The target was a DUF4325 domain-containing protein from Vibrionaceae, possibly just one domain of it.

Target sequence: MIMKTKIAINKSDLASRRTASVERKALEEAILFGDAVEVDLESVNSISESYSDELFGVLVAKHGLDAFVKQVTILNAKESILRSIAKVIQRREIERKKPFETAENVAMA

Starting nanobody, numbered sequentially along the chain: QVQLQESGGGLVQAGGSLRLSCAASGNTRIIYGMGWYRQAPGKEREFVAAINRDGYTLYADSVKGRFTISRDNAKNTVYLQMNSLKPEDTAVYYCASGSRSYWGQGTQVTVSS

Co-folded model of the target and the binder:
Amino acid sequence: MIMKTKIAINKSDLASRRTASVERKALEEAILFGDAVEVDLESVNSISESYSDELFGVLVAKHGLDAFVKQVTILNAKESILRSIAKVIQRREIERKKPFETAENVAMA
Amino acid sequence: QVQLQESGGGLVQAGGSLRLSCAASGNTRIIYGMGWYRQAPGKEREFVAAINRDGYTLYADSVKGRFTISRDNAKNTVYLQMNSLKPEDTAVYYCASGSRSYWGQGTQVTVSS
Repeated sequence: MIMKTKIAINKSDLASRRTASVERKALEEAILFGDAVEVDLESVNSISESYSDELFGVLVAKHGLDAFVKQVTILNAKESILRSIAKVIQRREIERKKPFETAENVAMA
Repeated sequence: QVQLQESGGGLVQAGGSLRLSCAASGNTRIIYGMGWYRQAPGKEREFVAAINRDGYTLYADSVKGRFTISRDNAKNTVYLQMNSLKPEDTAVYYCASGSRSYWGQGTQVTVSS
């Protein structure tokens, strides 16, 4: 049986990196086990760059953008929220692929 | 459709080491990730470590640097090398797989002072 995991973030304003870190760990566990994950942001009106980076950016830095988009679907997010997330994951993917920065970039190249 | 069998648990002194194994059988083609959870008496089951088919690993903060997860894809087996064991590592260790739909029966690890 292939499990789907749904994570609903029921806070209007997302700013705490510590709270984002807790959510990221649950999401990363699901990714490691191969779950399809749906992240529902219907309730979210604002998101800080630090929250967006901790929850989503860190996962792209570690797993790559292709793996992230295969397993994670963002639902019901406002356009401004989607733009914040897109900016962060694109920045992290660019950083991950730099040829001179880390051993991960070398291994992925 | 997948069966998981843990082995390697036991009693060990603090500072010691154990290696746990989890062998998967049945429809193993559907297994992408395998990992370990643990549960001490009176506590919630907590994540320990996981590894996926591509070799990516994740560790709980409490075990980083002490535990190493590895995978033998030919044997459909994952191993948890546990070094520098502490009394707080005492728990039943469960193997999980298949989007955490499949669990082993658990193996006891007891770390004495």

All structures and changes in binding described here came from computation, and none was measured.

The first step combined p.Leu58Phe and p.Ala96Phe in the binder, for a large predicted loss. Leu58, in CDR2, had rested against the target's Glu28, Glu29 and Leu32, and Ala96, in CDR3, against target Phe33. The variant could not be placed reliably. Either new ring may have crowded its site, and the starting design remained the current lead.

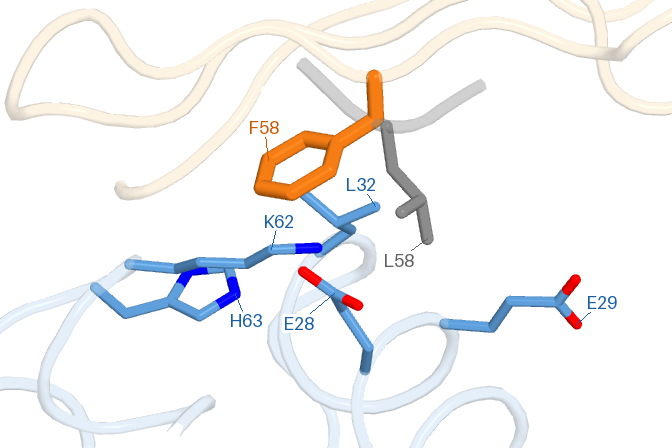
Binder p.Leu58Phe beside target Glu28, Glu29 and Leu32, with the old side chain gray, the new one orange and target residues blue. Each close-up shows one of several predicted models, with close polar atoms joined by dashes; the text follows the consensus of the predictions, so the two can differ.

With p.Met34Trp, p.Tyr56Trp and p.Leu58Glu, the modelled interaction became much weaker. Binder Met34 had only grazed target Phe33, as had Tyr56 the target's Leu32, Lys62 and His63. No dependable complex emerged. Glutamate at 58 might have been repelled by target Glu28 and Glu29, but the bulky tryptophans could also have been responsible.

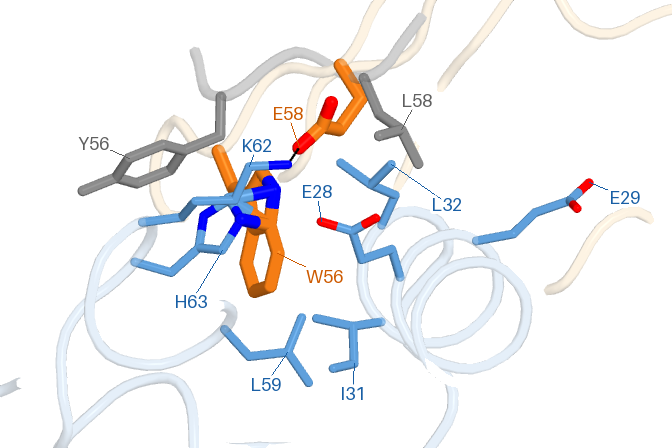
Binder p.Leu58Glu and p.Tyr56Trp near target Glu28, Glu29, Leu32, Lys62 and His63.

The pair p.Tyr56Arg and p.Gly98Phe scored far below the current lead, with an uncertain binding geometry. Arginine may have brought an unwelcome positive charge toward target Lys62. Alternatively, phenylalanine may have disturbed CDR3, where Gly98 had just brushed target Met1.

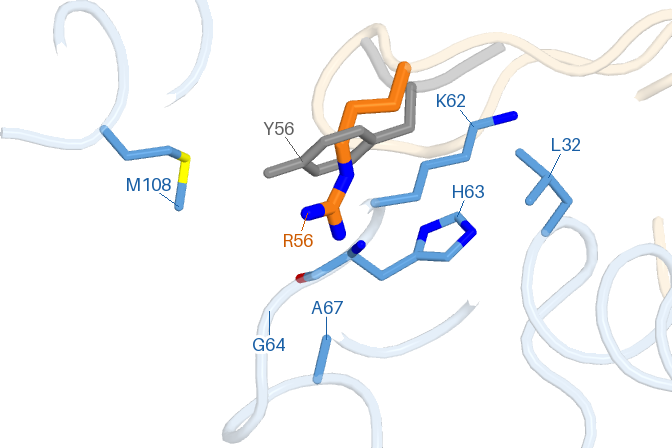
Binder p.Tyr56Arg, overlaid on the earlier pose, near target Leu32, Lys62 and His63.

On its own, p.Tyr56Ile gave a predicted gain. Where tyrosine had made glancing contact, isoleucine settled against target Lys62 and His63, although binder Ala96 lost its contact with target Phe33. A compact, nonpolar side chain probably fitted better against the lysine's hydrocarbon stem and the histidine ring. This variant became the current lead.

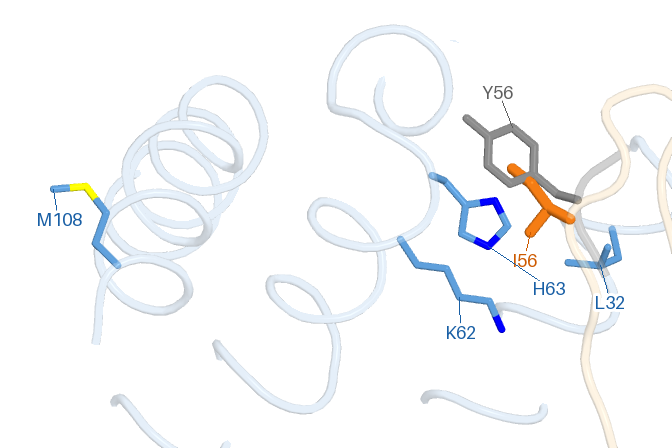
Binder p.Tyr56Ile with target Leu32, Lys62 and His63.

Next came p.Tyr32Arg, p.Gly98Asp and p.Ser101Leu, which made binding more likely, by the model. In CDR1, Tyr32 had lain against target Leu32 and Gly34, whereas arginine lay against target Ile2 and Gly34. Binder positions 98 and 101 had lacked steady contacts in the current lead. Now Asp98 skimmed target Phe33, and Leu101 met target Met3 in a natural hydrophobic pairing. Better coverage of the target's N-terminus may have helped, though this step could not apportion credit. All three replacements were kept.

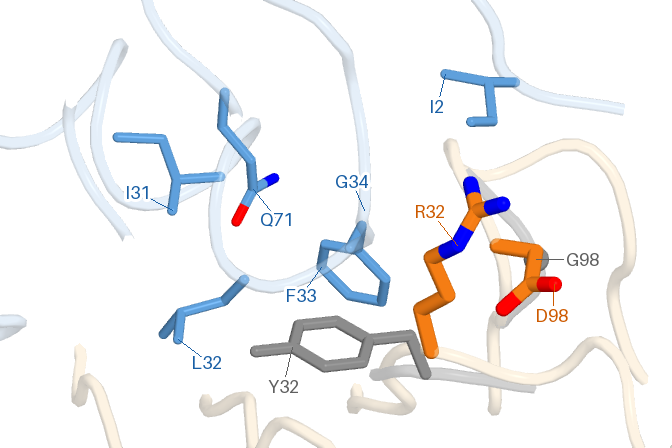
Binder p.Tyr32Arg and p.Gly98Asp near target Ile2, Leu32, Phe33 and Gly34.

A large predicted loss followed p.Arg32Lys, p.Gly33Tyr and p.Gly35Pro, and the new contacts could not be established. Binder Arg32 had touched target Ile2 and Gly34, while both glycines had sat at the edge of target Phe33. Tyrosine may have needed too much room, or proline may have distorted the backbone.

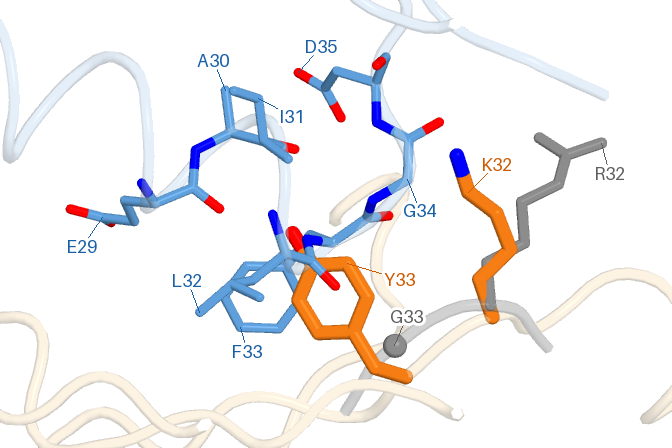
Binder p.Arg32Lys and p.Gly33Tyr, overlaid on the earlier pose, beside target Leu32, Phe33 and Gly34.

The step with p.Ile56Thr and p.Ser99Thr left the modelled interaction far weaker and its geometry unresolved. Binder Ile56 had been nestled against target Leu32, Lys62 and His63. Ser99 had touched target Met3 and hydrogen-bonded to target Asp35 and, backbone to backbone, to target Phe33. Threonine may have offered too little nonpolar surface at 56, or branched too near the backbone at 99.

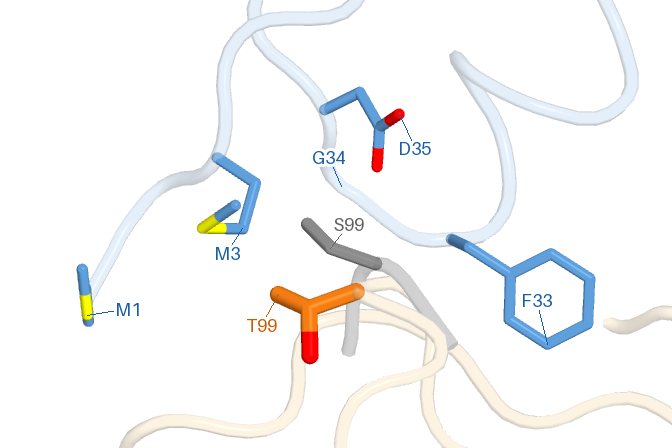
Binder p.Ser99Thr, overlaid on the earlier pose, with target Met3, Phe33 and Asp35.

The single replacement p.Arg100Asn scored far below the current lead. Arginine in CDR3 had formed salt bridges with target Glu29 and Asp35 while lying against target Phe33. Asparagine, short and neutral, lost the bridges and kept only a faint touch on the ring. The site therefore appeared to need reach and positive charge.

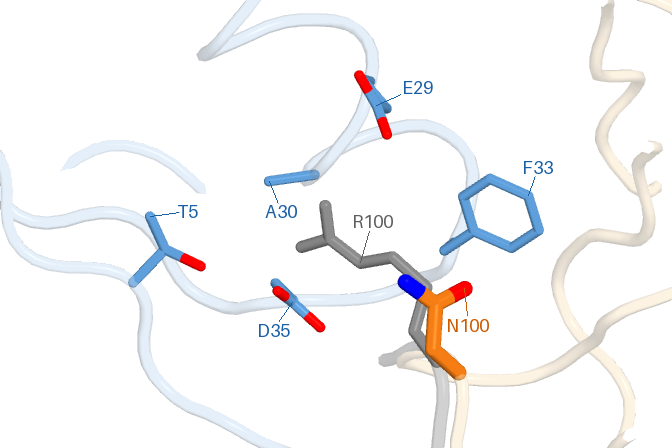
Binder p.Arg100Asn with target Glu29, Phe33 and Asp35.

After p.Asp98Tyr and p.Arg100Asp, the nanobody was much less likely to bind, by the model, and found no trustworthy placement. Binder Asp98 had made only marginal contact with target Phe33. Exchanging Arg100 for a negative charge near target Glu29 and Asp35 was the likelier cause, given the previous step, though tyrosine may have contributed.

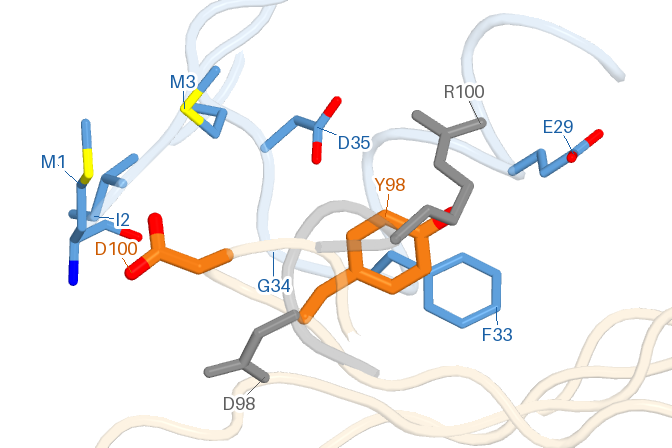
Binder p.Arg100Asp and p.Asp98Tyr, overlaid on the earlier pose, near target Glu29, Phe33 and Asp35.

Together, p.Thr57His and p.Ser97Ile strengthened the modelled interaction. Histidine retained threonine's backbone hydrogen bond to target Lys62, and isoleucine, like serine, scarcely reached target Phe33. Binder Leu58 lost contact with target Leu32. These contacts did not explain the gain, but both replacements passed into the current lead.

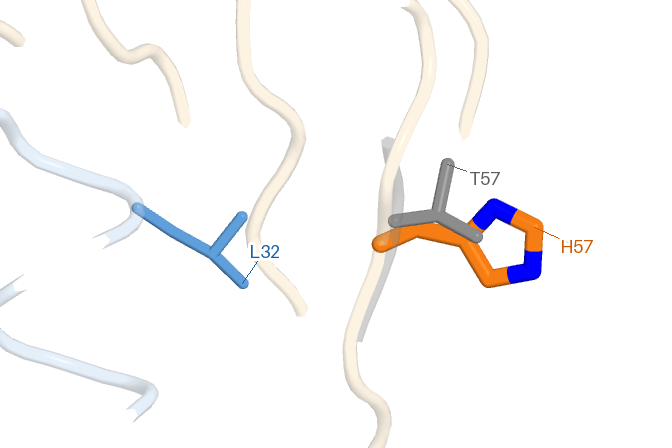
Binder p.Thr57His near target Leu32.

Combining p.Gly33Ser with p.Gly35Tyr brought a large predicted loss and no credible complex. Both binder glycines had bordered target Phe33, with Gly33 also close to target Leu32. Their lack of side chains may have left the space that the target's ring needed.

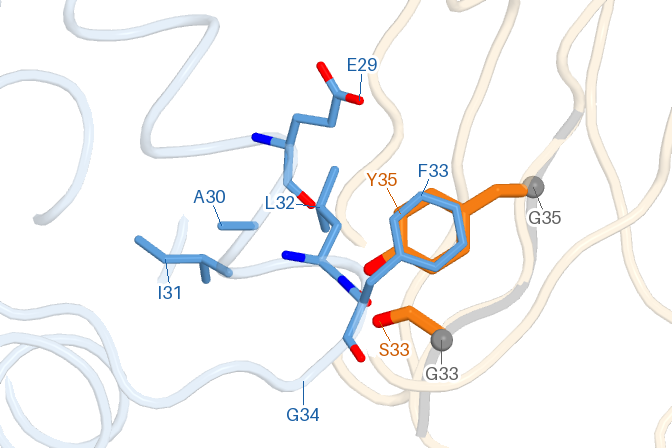
Binder p.Gly33Ser and p.Gly35Tyr, overlaid on the earlier pose, around target Leu32 and Phe33.

A variant carrying p.Gly33Trp, p.Met34Leu and p.Leu58Phe scored well below the current lead, by a wide margin, and its position on the target was unclear. Binder Gly33 and Met34 had lightly touched target Phe33, and Leu58 had leaned on target Lys25, Glu28 and Glu29. Crowding by either new aromatic side chain was plausible.

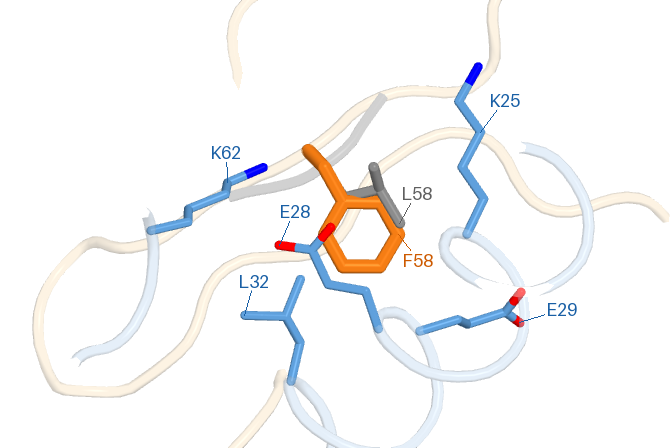
Binder p.Leu58Phe, overlaid on the earlier pose, against target Lys25, Glu28 and Glu29.

The modelled interaction weakened sharply with p.Gly35Asn and p.Ile56Val, leaving no reliable structure. Valine would have trimmed the binder's surface against target Leu32, Lys62 and His63, while asparagine would have added bulk beside target Phe33. The two effects could not be separated.

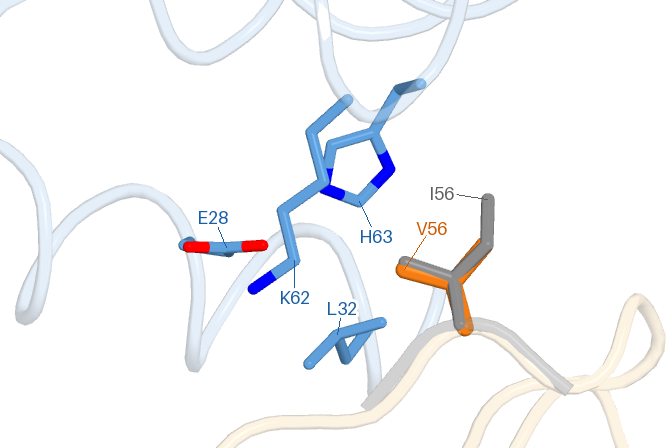
Binder p.Ile56Val, overlaid on the earlier pose, with target Leu32, Lys62 and His63.

For p.Leu58Gln, p.Ile97Trp and p.Arg100Ile, the outcome was a large predicted loss, without a settled binding mode. Isoleucine could not supply Arg100's salt bridges to target Glu29 and Asp35, which alone might have sufficed. The binder also gained polarity where Leu58 had met the target helix, and bulk where Ile97 had skirted target Phe33.

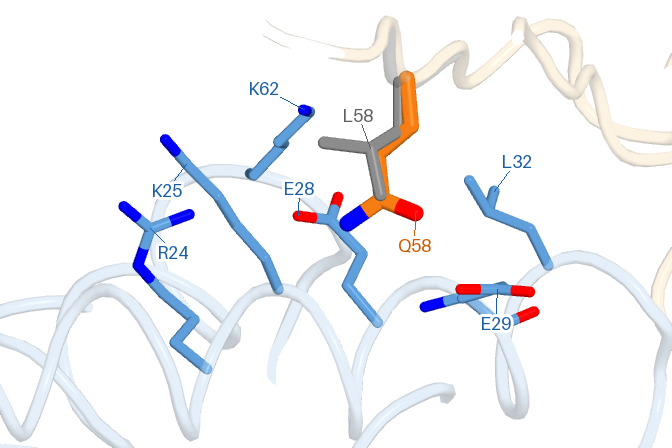
Binder p.Leu58Gln, overlaid on the earlier pose, beside target Lys25, Glu28 and Glu29.

Introducing p.Gly33Val and p.Ile97Leu made binding far less likely, by the model. Both original binder residues had been on the fringe of target Phe33, and the new arrangement was uncertain. Because leucine matches isoleucine in size, adding a side chain at 33 seemed the stronger suspect.

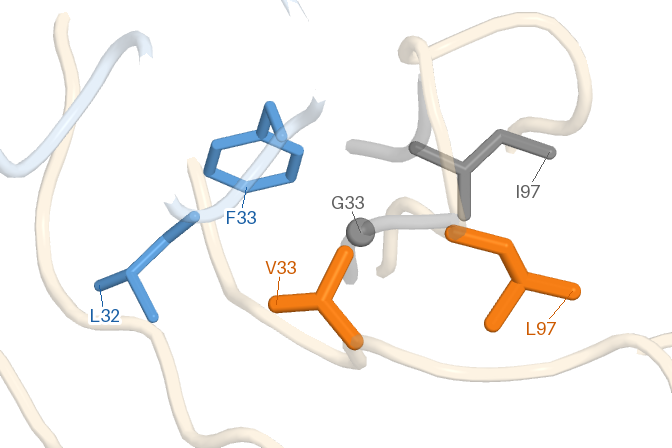
Binder p.Gly33Val and p.Ile97Leu near target Leu32 and Phe33.

With p.Ser99His, predicted binding was essentially unchanged. Histidine preserved serine's contact with target Met3, its hydrogen bond to target Asp35 and its backbone pairing with target Phe33, and it also reached target Gly34. The position evidently had room for a larger polar residue, but the current lead kept serine.

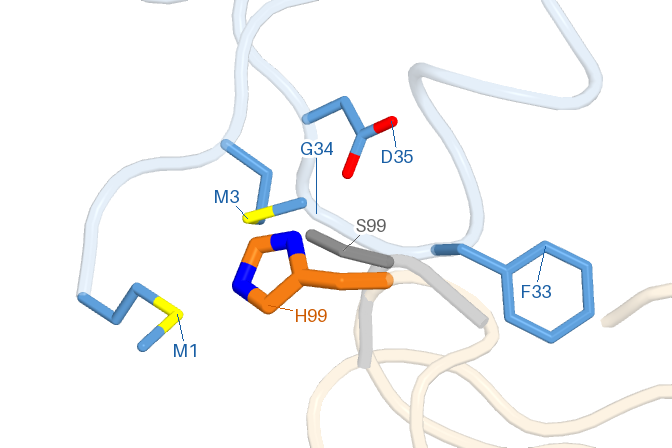
Binder p.Ser99His with target Met3, Phe33, Gly34 and Asp35.

Reverting an earlier replacement, p.Asp98Gly produced a predicted loss. Both residues merely brushed target Phe33, and binder Leu58 even regained contact with target Leu32, so contacts offered no explanation. Aspartate may have held CDR3 in shape better than flexible glycine did, and it was retained.

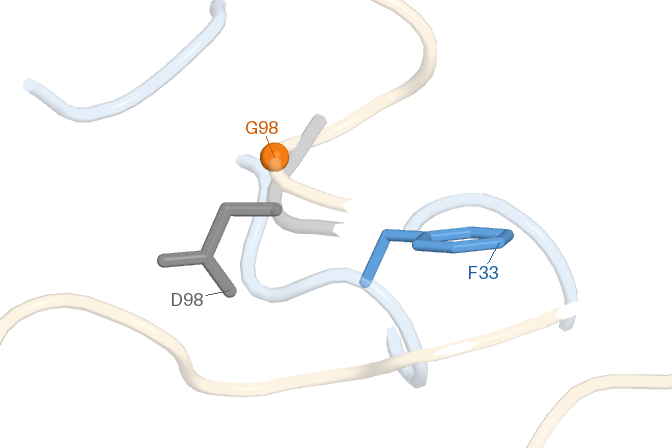
Binder p.Asp98Gly beside target Phe33.

The best design overall carried p.Tyr32Arg, p.Tyr56Ile, p.Thr57His, p.Ser97Ile, p.Gly98Asp and p.Ser101Leu. It scored far above the starting nanobody, with a confidently predicted interface.

Final sequence: QVQLQESGGGLVQAGGSLRLSCAASGNTRIIRGMGWYRQAPGKEREFVAAINRDGIHLYADSVKGRFTISRDNAKNTVYLQMNSLKPEDTAVYYCAIDSRLYWGQGTQVTVSS

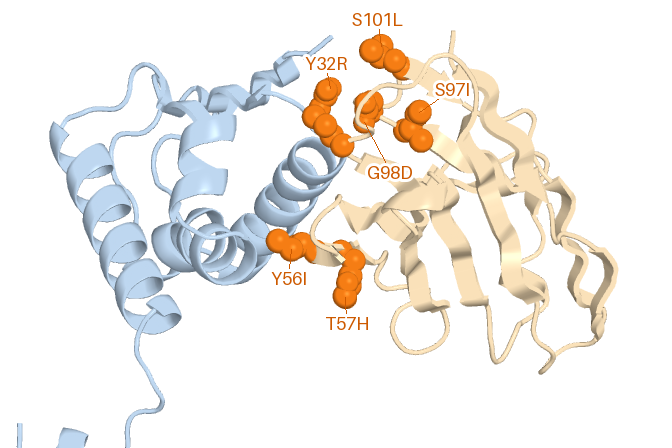
The final complex, with the target pale blue, the binder pale orange and side chains that differ from the start as orange spheres.

Taken together, the predictions favored a binder that surrounded target Phe33 and paired with the acids nearby. Binder Arg100 did both, its long cationic side chain bridging target Glu29 and Asp35. Binder Tyr37, Ala50 and Ala96 also lined the ring, with Tyr37 hydrogen-bonding to target Glu29 and Phe47 resting against that glutamate. Position 99 suited a hydrogen-bonding partner for target Asp35, either serine or histidine.

Around this centre, the predictions favored nonpolar, aliphatic side chains: Ile56 against target Leu32, Lys62 and His63, Leu58 along the target helix, and Leu101 against target Met3. Polar contacts completed the rim, with binder Arg32 bonded to the backbone of target Met1, the His57 backbone to target Lys62, and Asp61 salt-bridged to target Lys25. Aspartate was preferred to glycine at binder position 98.

The clearest thing to avoid was losing Arg100. The predictions also favored keeping binder Gly33, Gly35 and Leu58, and not shrinking Ile56, although those warnings came only from steps that combined several replacements.